# Interface edits in a minibinder against a Dietzia CopG domain protein

## The starting design

The starting design is an 81-residue helical minibinder. Its target is a ribbon-helix-helix CopG domain-containing protein from Dietzia, of which the sequence here may be a single domain.

Target: MTFIGTDCNERHTMAVTVRLTDQRASELSTLTRRCDRTAVWVATQALLAAAHAHTTTPMPLADYLGRQKHTRRIFIELRGDALDLVDGLAIAHTVPGHAAPSRHTIVRAALARLVDSCGGAEAAAAHLGGFDADGAEGGERHDHAAAQN

Starting design: EELSSEDLTKLYRIYRSVYEKAKGKGGGFITKEEIKKIFAEEKEEIKEEMKEEKTSPEEQELFLEQFDNLEEEFIEKYGKK

The two are predicted to dock like this:
């Protein structure tokens, strides 16, 4: 990981074309609208949530990696930290001897998992936006400042 | 109980780094012993970083616990005898 020799270390972005079903695209639209955030921000939160799940559950995206009838395409520009998450999750979900899941598959799976784990797009939006009255602002119990990322 | 988003990202950056180092040696994965050496080097680097950043002992312990869990998983999945 450490910079090697002459590295001029530039953060780079990678445009990932995420292919979604109509339902998943509608859910993403709800999340971006309700949270007043970009699709890249929402995708980053989904990747973080999957990475957190990985600390206790092997292959947390396993049920979401399957091919589906994808009719919608969106472009998401992932930045350095999000690329680390997507690639790490891809490695974690690789079956030895088989091709690793692609970046767009991981992002798609993470988004789907986030919505399902919260109980729907409106619930996920409330969770991400900090509107959850039940958990006394659920994601803020231990780390209020981190909720911004 | 939970890693911060910053720590989680660092953990995955390390995990990816180990994968690239392991893959780059001859285009295939290497022995379990060689993977352990790569993880050990990364572990020493992150320990030094946490010392310099004055990370709390509790956060250090949590991070290293998750580091060890990911190492074990990686070795089980990719390590050759």
């Amino acid at each position: 990981m450490t910079f090697i020799g002459t590295d001029c270390n530039e953060r780079h972005t990678m445009a990932v074309t995420v292919r979604l079903t109509d339902q998943r695209a509608s859910e993403l639209s709800t999340l971006t609208r309700r949270c007043d955030r970009t699709a890249v921000w929402v995708a980053t939160q989904a990747l973080l949530a999957a990475a957190h799940a990985h600390t206790t559950t092997p292959m947390p995206l396993a049920d979401y990696l399957g091919r589906q009838k994808h009719t919608r395409r969106i472009f998401i520009e992932l930045r350095g930290d999000a690329l680390d998450l997507v690639d790490g999750l891809a490695i974690a979900h690789t079956v030895p001897g088989h091709a690793a899941p692609s970046r767009h598959t991981i992002v798609r799976a993470a988004l789907a998992r986030l919505v399902d784990s919260c109980g729907g797009a409106e619930a996920a939006a409330a969770h991400l936006g900090g509107f959850d009255a039940d958990g006394a602002e659920g994601g803020e119990r231990h780390d209020h400042a981190a909720a911004q990322n | 109980e939970e890693l911060s988003s910053e720590d989680l990202t660092k953990l995955y950056r390390i995990y990816r780094s180990v994968y690239e180092k392991a893959k780059g040696k001859g285009g295939g994965f290497i022995t379990k012993e060689e993977i352990k050496k790569i993880f050990a080097e990364e572990k020493e680097e992150i320990k030094e970083e946490m010392k310099e950043e004055k990370t709390s002992p509790e956060e250090q312990e949590l991070f290293l616990e998750q580091f060890d869990n990911l190492e074990e998983e990686f070795i089980e999945k990719y390590g050759k005898k």

The binder's first helix lies across a mostly helical site. Its Ser5 and Leu8 meet the target's Leu48, Ala51 and His52, and its Tyr12 sits among the target's Ala51, His54, Leu85, Gly88 and Leu89. Binder Arg13 and Arg16 form salt bridges with an acidic patch of target Asp81, Asp84 and Asp87, while binder Tyr15 and Tyr19 cover target Ile91. The binder's third helix brings Gln66 to target Thr55, Glu73 to target His54, and Lys77 and Tyr78 to the target stretch from Ile91 to Pro96.

All structures and rankings here come from computed predictions, and no affinity has been measured. Each trial edits the running best and is compared with it.

## The Ile91 patch and the first helix

In trial 1, Y19L ranks far worse. Binder Tyr19 rests against target Ile91, and with leucine there the complex cannot be modelled reliably. Leucine is also hydrophobic, so the ring's reach or flat shape may be what this site needs.

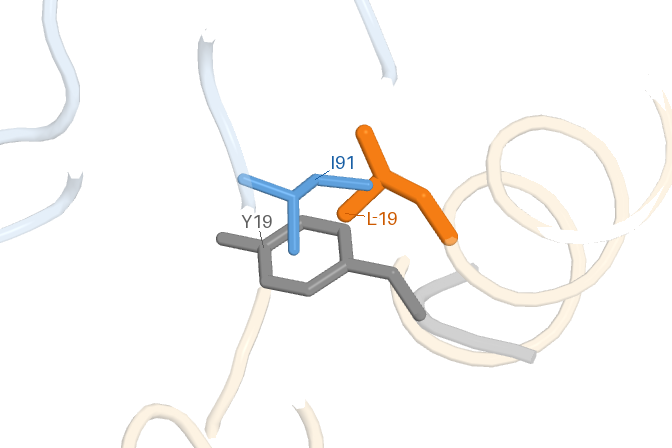
Y19L beside target Ile91, with the old side chain in gray, the new one in orange and target residues in blue. In every panel, a dashed line is a polar contact in that particular model; only those that persist from model to model count as bonds in the text.

Trial 2, K21V/Y78W, ranks about level. Binder position 21 makes no lasting contact with the target as either residue. In the third helix, Tyr78 lies against target Ile91 and hydrogen-bonds to its backbone, whereas tryptophan settles on target Thr94 and Pro96. The new packing may offset the lost bond, but the edits are not kept.

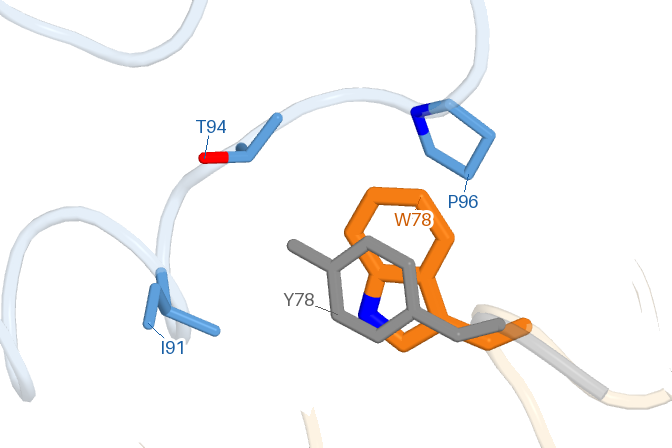
Y78W with target Ile91, Thr94 and Pro96.

The L8R/Y19G/E73K variant of trial 3 underperforms heavily in silico and has no dependable placement. It puts a charge where binder Leu8 meets target Ala51 and His52, strips the ring from target Ile91, and reverses the charge of the residue hydrogen-bonded to target His54. Any of these could be responsible.

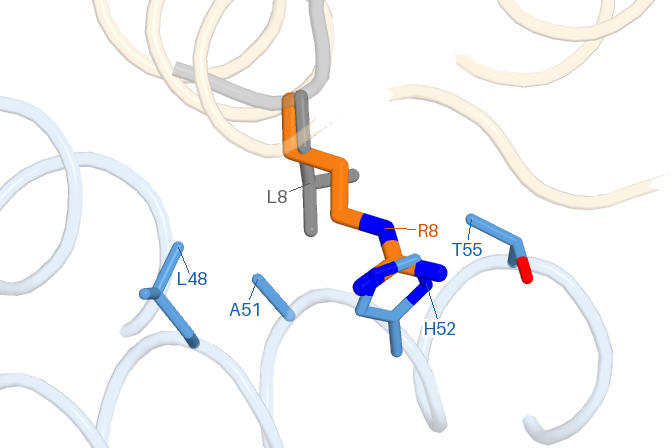
L8R, overlaid on the earlier pose, with target Leu48, Ala51, His52 and Thr55.

Trial 4 pairs R13L/Y15W and also ranks far worse, with the binding mode unresolved. Leucine cannot make the salt bridges from binder Arg13 to target Asp81 and Asp84, and tryptophan adds bulk over target Ile91 and Ala92. The trial does not separate these effects.

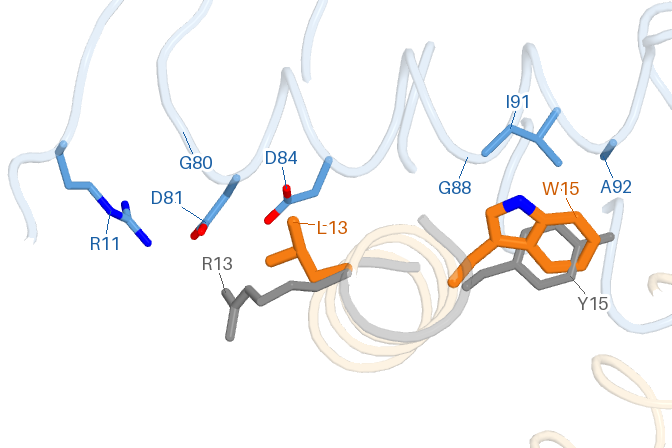
R13L/Y15W, overlaid on the earlier pose, with target Asp81, Asp84, Ile91 and Ala92.

## The His52 and Thr55 edge

In trial 5, E2R/Q66L outperforms the starting design in silico and becomes the running best. In the binder's N-terminal loop, Glu2 only grazes target His52, while arginine lies against it. In the third helix, leucine takes over glutamine's contact with target Thr55, plausibly suiting the threonine methyl group better. Binder Tyr78 also trades packing with target Ile91 for Pro96. Neither edit can be credited alone.

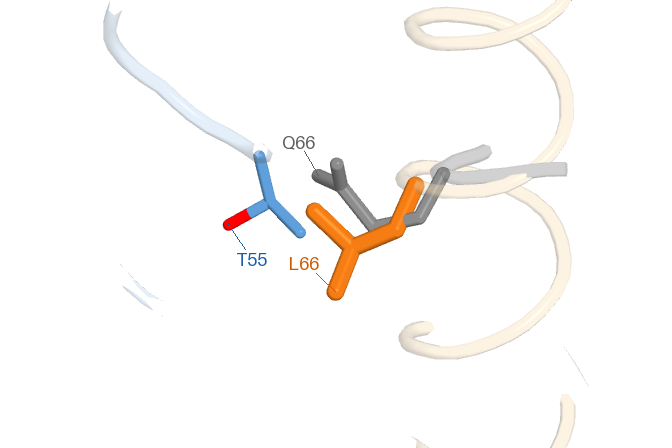
Q66L beside target Thr55.

R2K/S5V, in trial 6, is predicted to diminish binding. Lysine still meets target His52 and valine still meets target Leu48, so the local contacts do not explain the decline. Further along the helix, binder Arg13 loses its salt bridge to target Asp81, which may contribute.

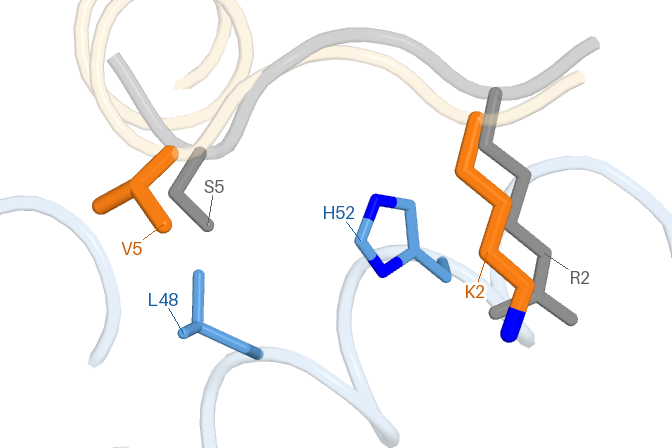
R2K/S5V with target Leu48 and His52.

Trial 7, R2N/L66Y/L70V, ranks far worse. Binder Asn2 and Tyr66 keep the contacts with target His52 and Thr55, and Val70 gives up only a glancing touch on target His54. Such small changes do not account for so large a drop.

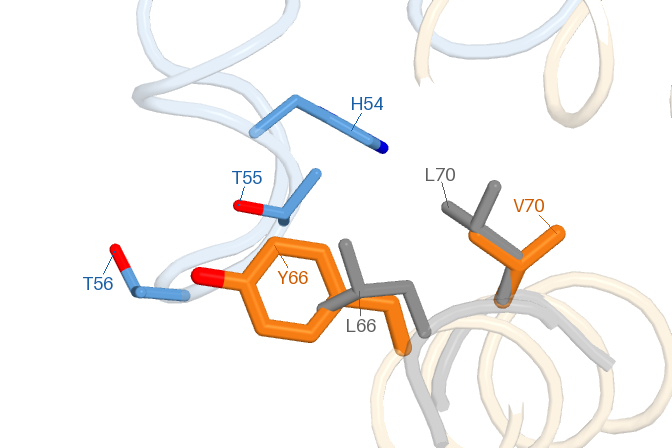
L66Y/L70V with target His54, Thr55 and Thr56.

## The acidic patch and the interface rim

S5T/R13F underperforms by a wide margin in trial 8, leaving the binder without a reliable position. Threonine adds just a methyl group near target Leu48, while phenylalanine replaces a positive charge facing target Asp81 and Asp84. The latter seems the likelier cause, although it is not isolated.

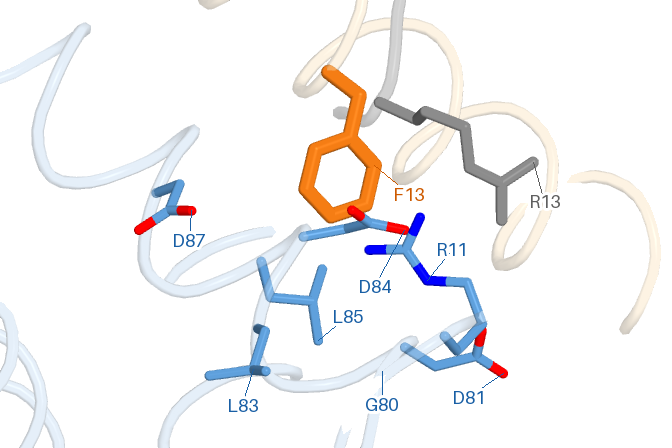
R13F, overlaid on the earlier pose, with target Asp81, Asp84 and Asp87.

Trial 9 makes R13E alone and ranks far worse. No trustworthy complex emerges. A carboxylate now stands where arginine paired with the target's aspartates, probably turning attraction into repulsion.

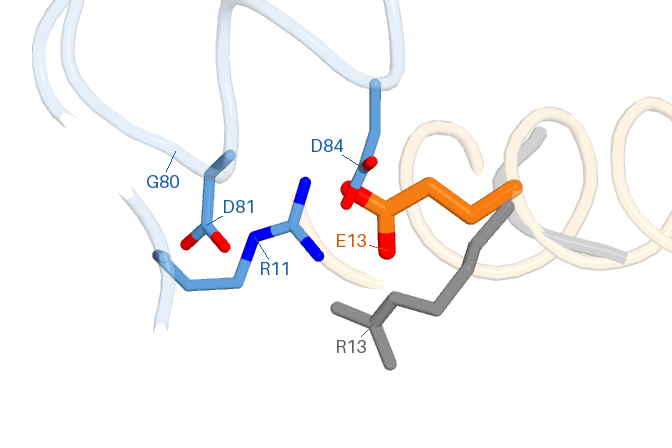
R13E, overlaid on the earlier pose, with target Arg11, Asp81 and Asp84.

In trial 10, R13I is predicted to diminish binding sharply, and the placement is again uncertain. Isoleucine is uncharged, so repulsion is not needed for a large decline. Losing arginine's long, charged side chain beside the target's aspartates appears to be enough.

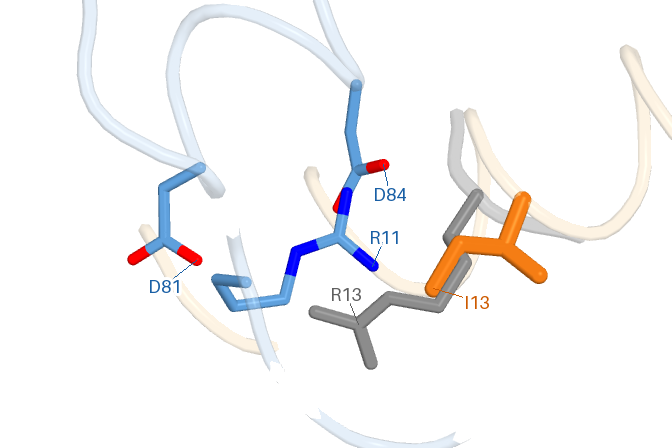
R13I, overlaid on the earlier pose, with target Arg11, Asp81 and Asp84.

Trial 11, R2W/N69W, ranks far worse. Large rings replace binder Arg2, at target His52, and binder Asn69, which only brushes target Thr55. Crowding at this rim is possible, but the modelled complex is too uncertain to show it.

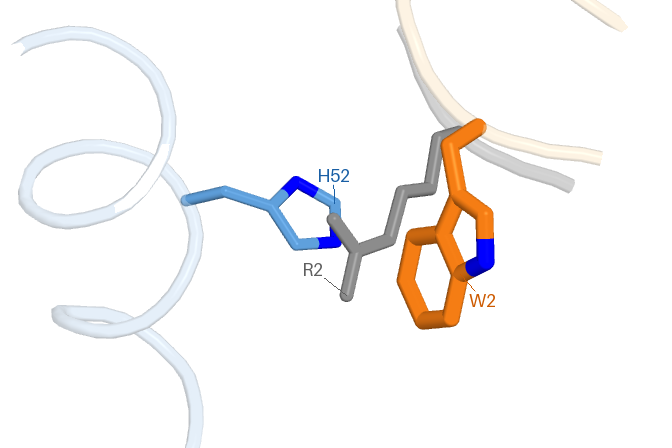
R2W beside target His52.

## The middle of the first helix

In trial 12, S5T/Y12T/L70K underperforms severely in silico, with no credible docking. Threonine is too short to fill the space that binder Tyr12 occupies among target Ala51, Leu85, Gly88 and Leu89. That is a plausible cause, though the added methyl near target Leu48 and the new charge near target His54 may contribute.

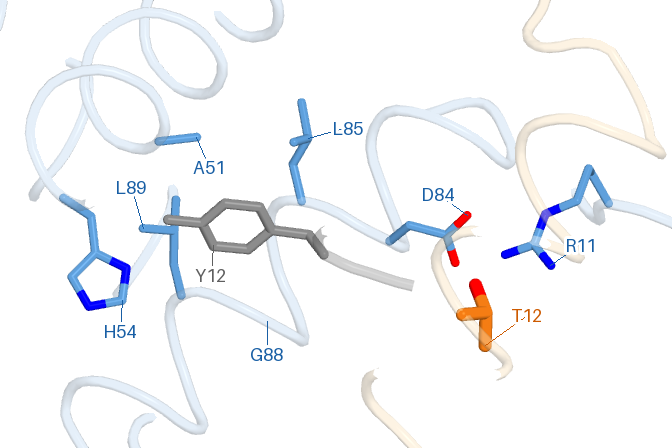
Y12T, overlaid on the earlier pose, with target Ala51, His54, Leu85, Gly88 and Leu89.

Y12F, in trial 13, is predicted to boost binding and is carried forward. Removing the hydroxyl ends hydrogen bonds to target His54 and the backbone of target Ala51, yet the ring keeps its hydrophobic neighbours and now lies against His54. Binder Glu73 stops packing with that histidine. The pocket seems to favor a plain ring, perhaps because the hydrogen bonds do not repay the cost of burying a hydroxyl.

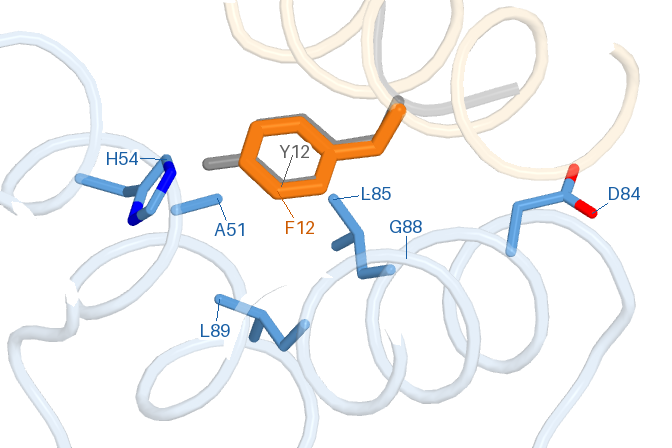
Y12F with target Ala51, His54, Leu85, Gly88 and Leu89.

Trial 14 makes R13L alone and ranks far worse. Leucine still touches target Asp84, but the salt bridge is gone and the binder moves on the target. As with the other replacements of Arg13, the result suggests that nonpolar contact cannot stand in for arginine here.

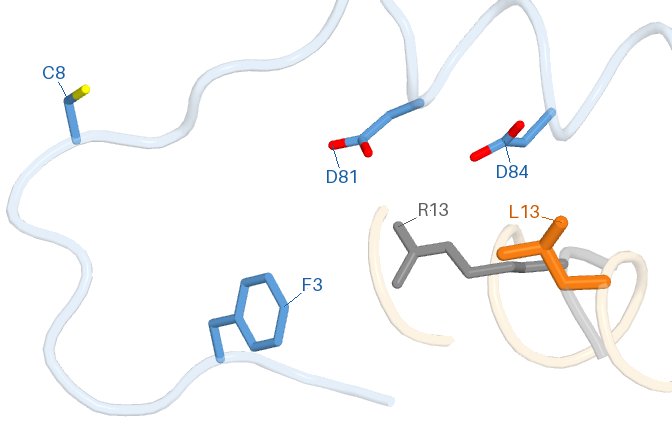
R13L with target Phe3, Cys8, Asp81 and Asp84.

In trial 15, Y15G ranks worse. Binder Tyr15 covers target Ile91 and Ala92, whereas glycine scarcely reaches Ile91. The binder repositions, its Arg16 leaves Ile91, and its Lys77 loses a hydrogen bond to the backbone of target Thr94. The ring probably steadies these neighbouring contacts, and glycine may also loosen the helix.

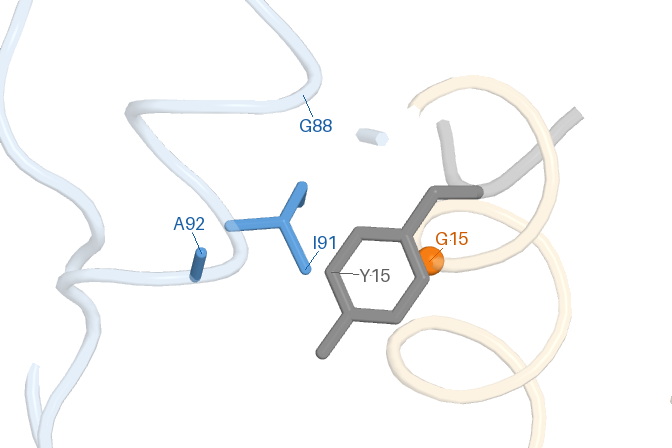
Y15G with target Gly88, Ile91 and Ala92.

## The ends of the binder's helices

Trial 16, S5D/E6K/T9A, outperforms the running best in silico and replaces it. Binder Asp5 keeps serine's contact with target Leu48 and adds a hydrogen bond to target His52. Binder Lys6 comes just within reach of target Asp81, offering a complementary charge where glutamate made no regular contact. Binder Ala9 retains threonine's contact with Asp81 and also meets target Leu85, perhaps because a smaller side chain allows a closer fit. The gain belongs to the edits as a group.

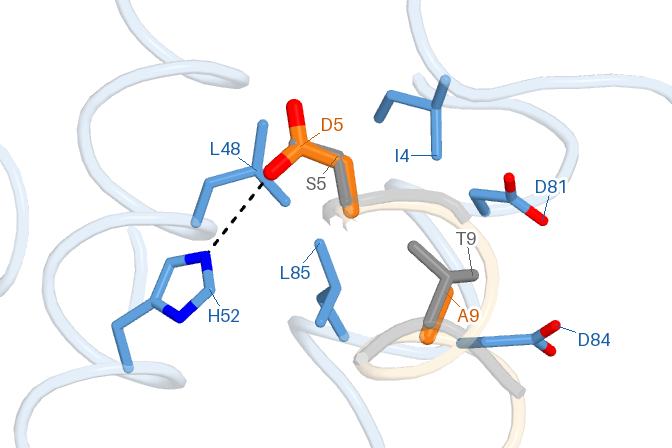
S5D/T9A with target Leu48, His52, Asp81 and Leu85.

R2W/Y78R ranks far worse in trial 17, despite new hydrogen bonds. Binder Trp2 bonds to target His52 and extends to Thr55, and binder Arg78 bonds to the backbone of target Ile91 in place of tyrosine's packing with Pro96. Meanwhile, binder Phe12 loses target Leu85, and binder Lys77 loses both target Pro96 and its bond to the Thr94 backbone. These losses may outweigh the gains, but neither edit is isolated.

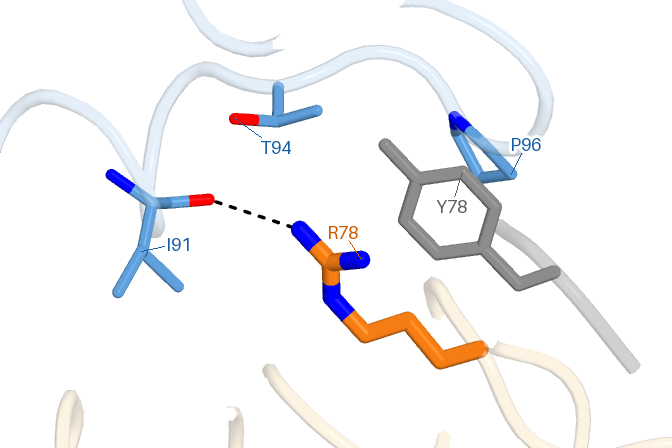
Y78R with target Ile91, Thr94 and Pro96.

In trial 18, K23M/E76N leaves the ranking essentially unchanged and is not kept. Neither position, in the binder's first and third helices respectively, engages the target consistently before or after the edit, which fits the neutral result.

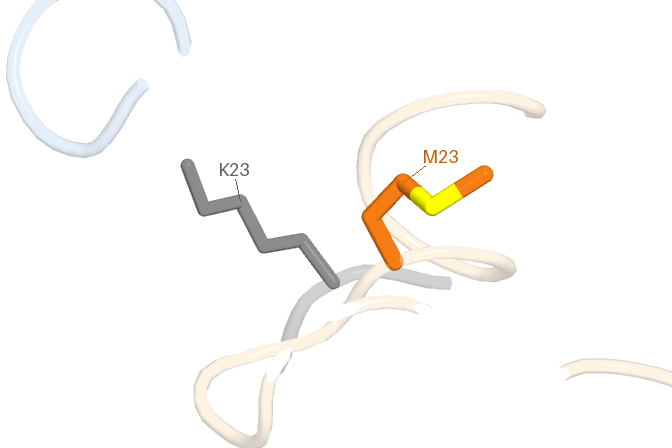
K23M, with no target residue near enough to be drawn.

## The resulting design

The best design overall is that of trial 16, which carries E2R/S5D/E6K/T9A/Y12F/Q66L. It ranks far better than the starting design, and its interface is predicted with confidence.

Final design: ERLSDKDLAKLFRIYRSVYEKAKGKGGGFITKEEIKKIFAEEKEEIKEEMKEEKTSPEEQELFLELFDNLEEEFIEKYGKK

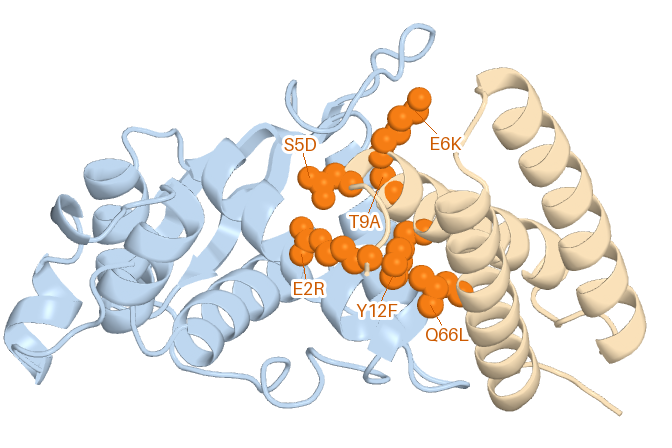
The final complex, with the target in pale blue, the binder in pale orange and side chains that differ from the start as orange spheres.

## What the target wants from a binder

The predictions favor an interface carried by the binder's first helix. Position 12 does best with phenylalanine in the pocket between target Ala51, His54, Leu85, Gly88 and Leu89, and tyrosines at 15 and 19 are favored over target Ile91. Position 13 calls for arginine facing the target's acidic patch, even though the final model shows it only resting against Asp84. Binder Arg16 supplies the salt bridges there, and its role is not tested by any edit.

Around this core, the favored combination has binder Arg2, Asp5 and Leu8 near target His52, Lys6 and a small Ala9 near target Asp81, and Leu66 on target Thr55. Binder Glu73 hydrogen-bonds to target His54, while Lys77 and an aromatic residue at 78 hold the target's Thr94 to Pro96 loop. These preferences are less certain, because they rest on grouped edits or on contacts alone.

The predictions argue against acidic or hydrophobic residues at binder position 13, against removing the rings at 15 and 19, and, more tentatively, against a small residue at 12 or tryptophan at 2. They favor keeping the central packing and charge pairing intact over simply adding hydrogen bonds.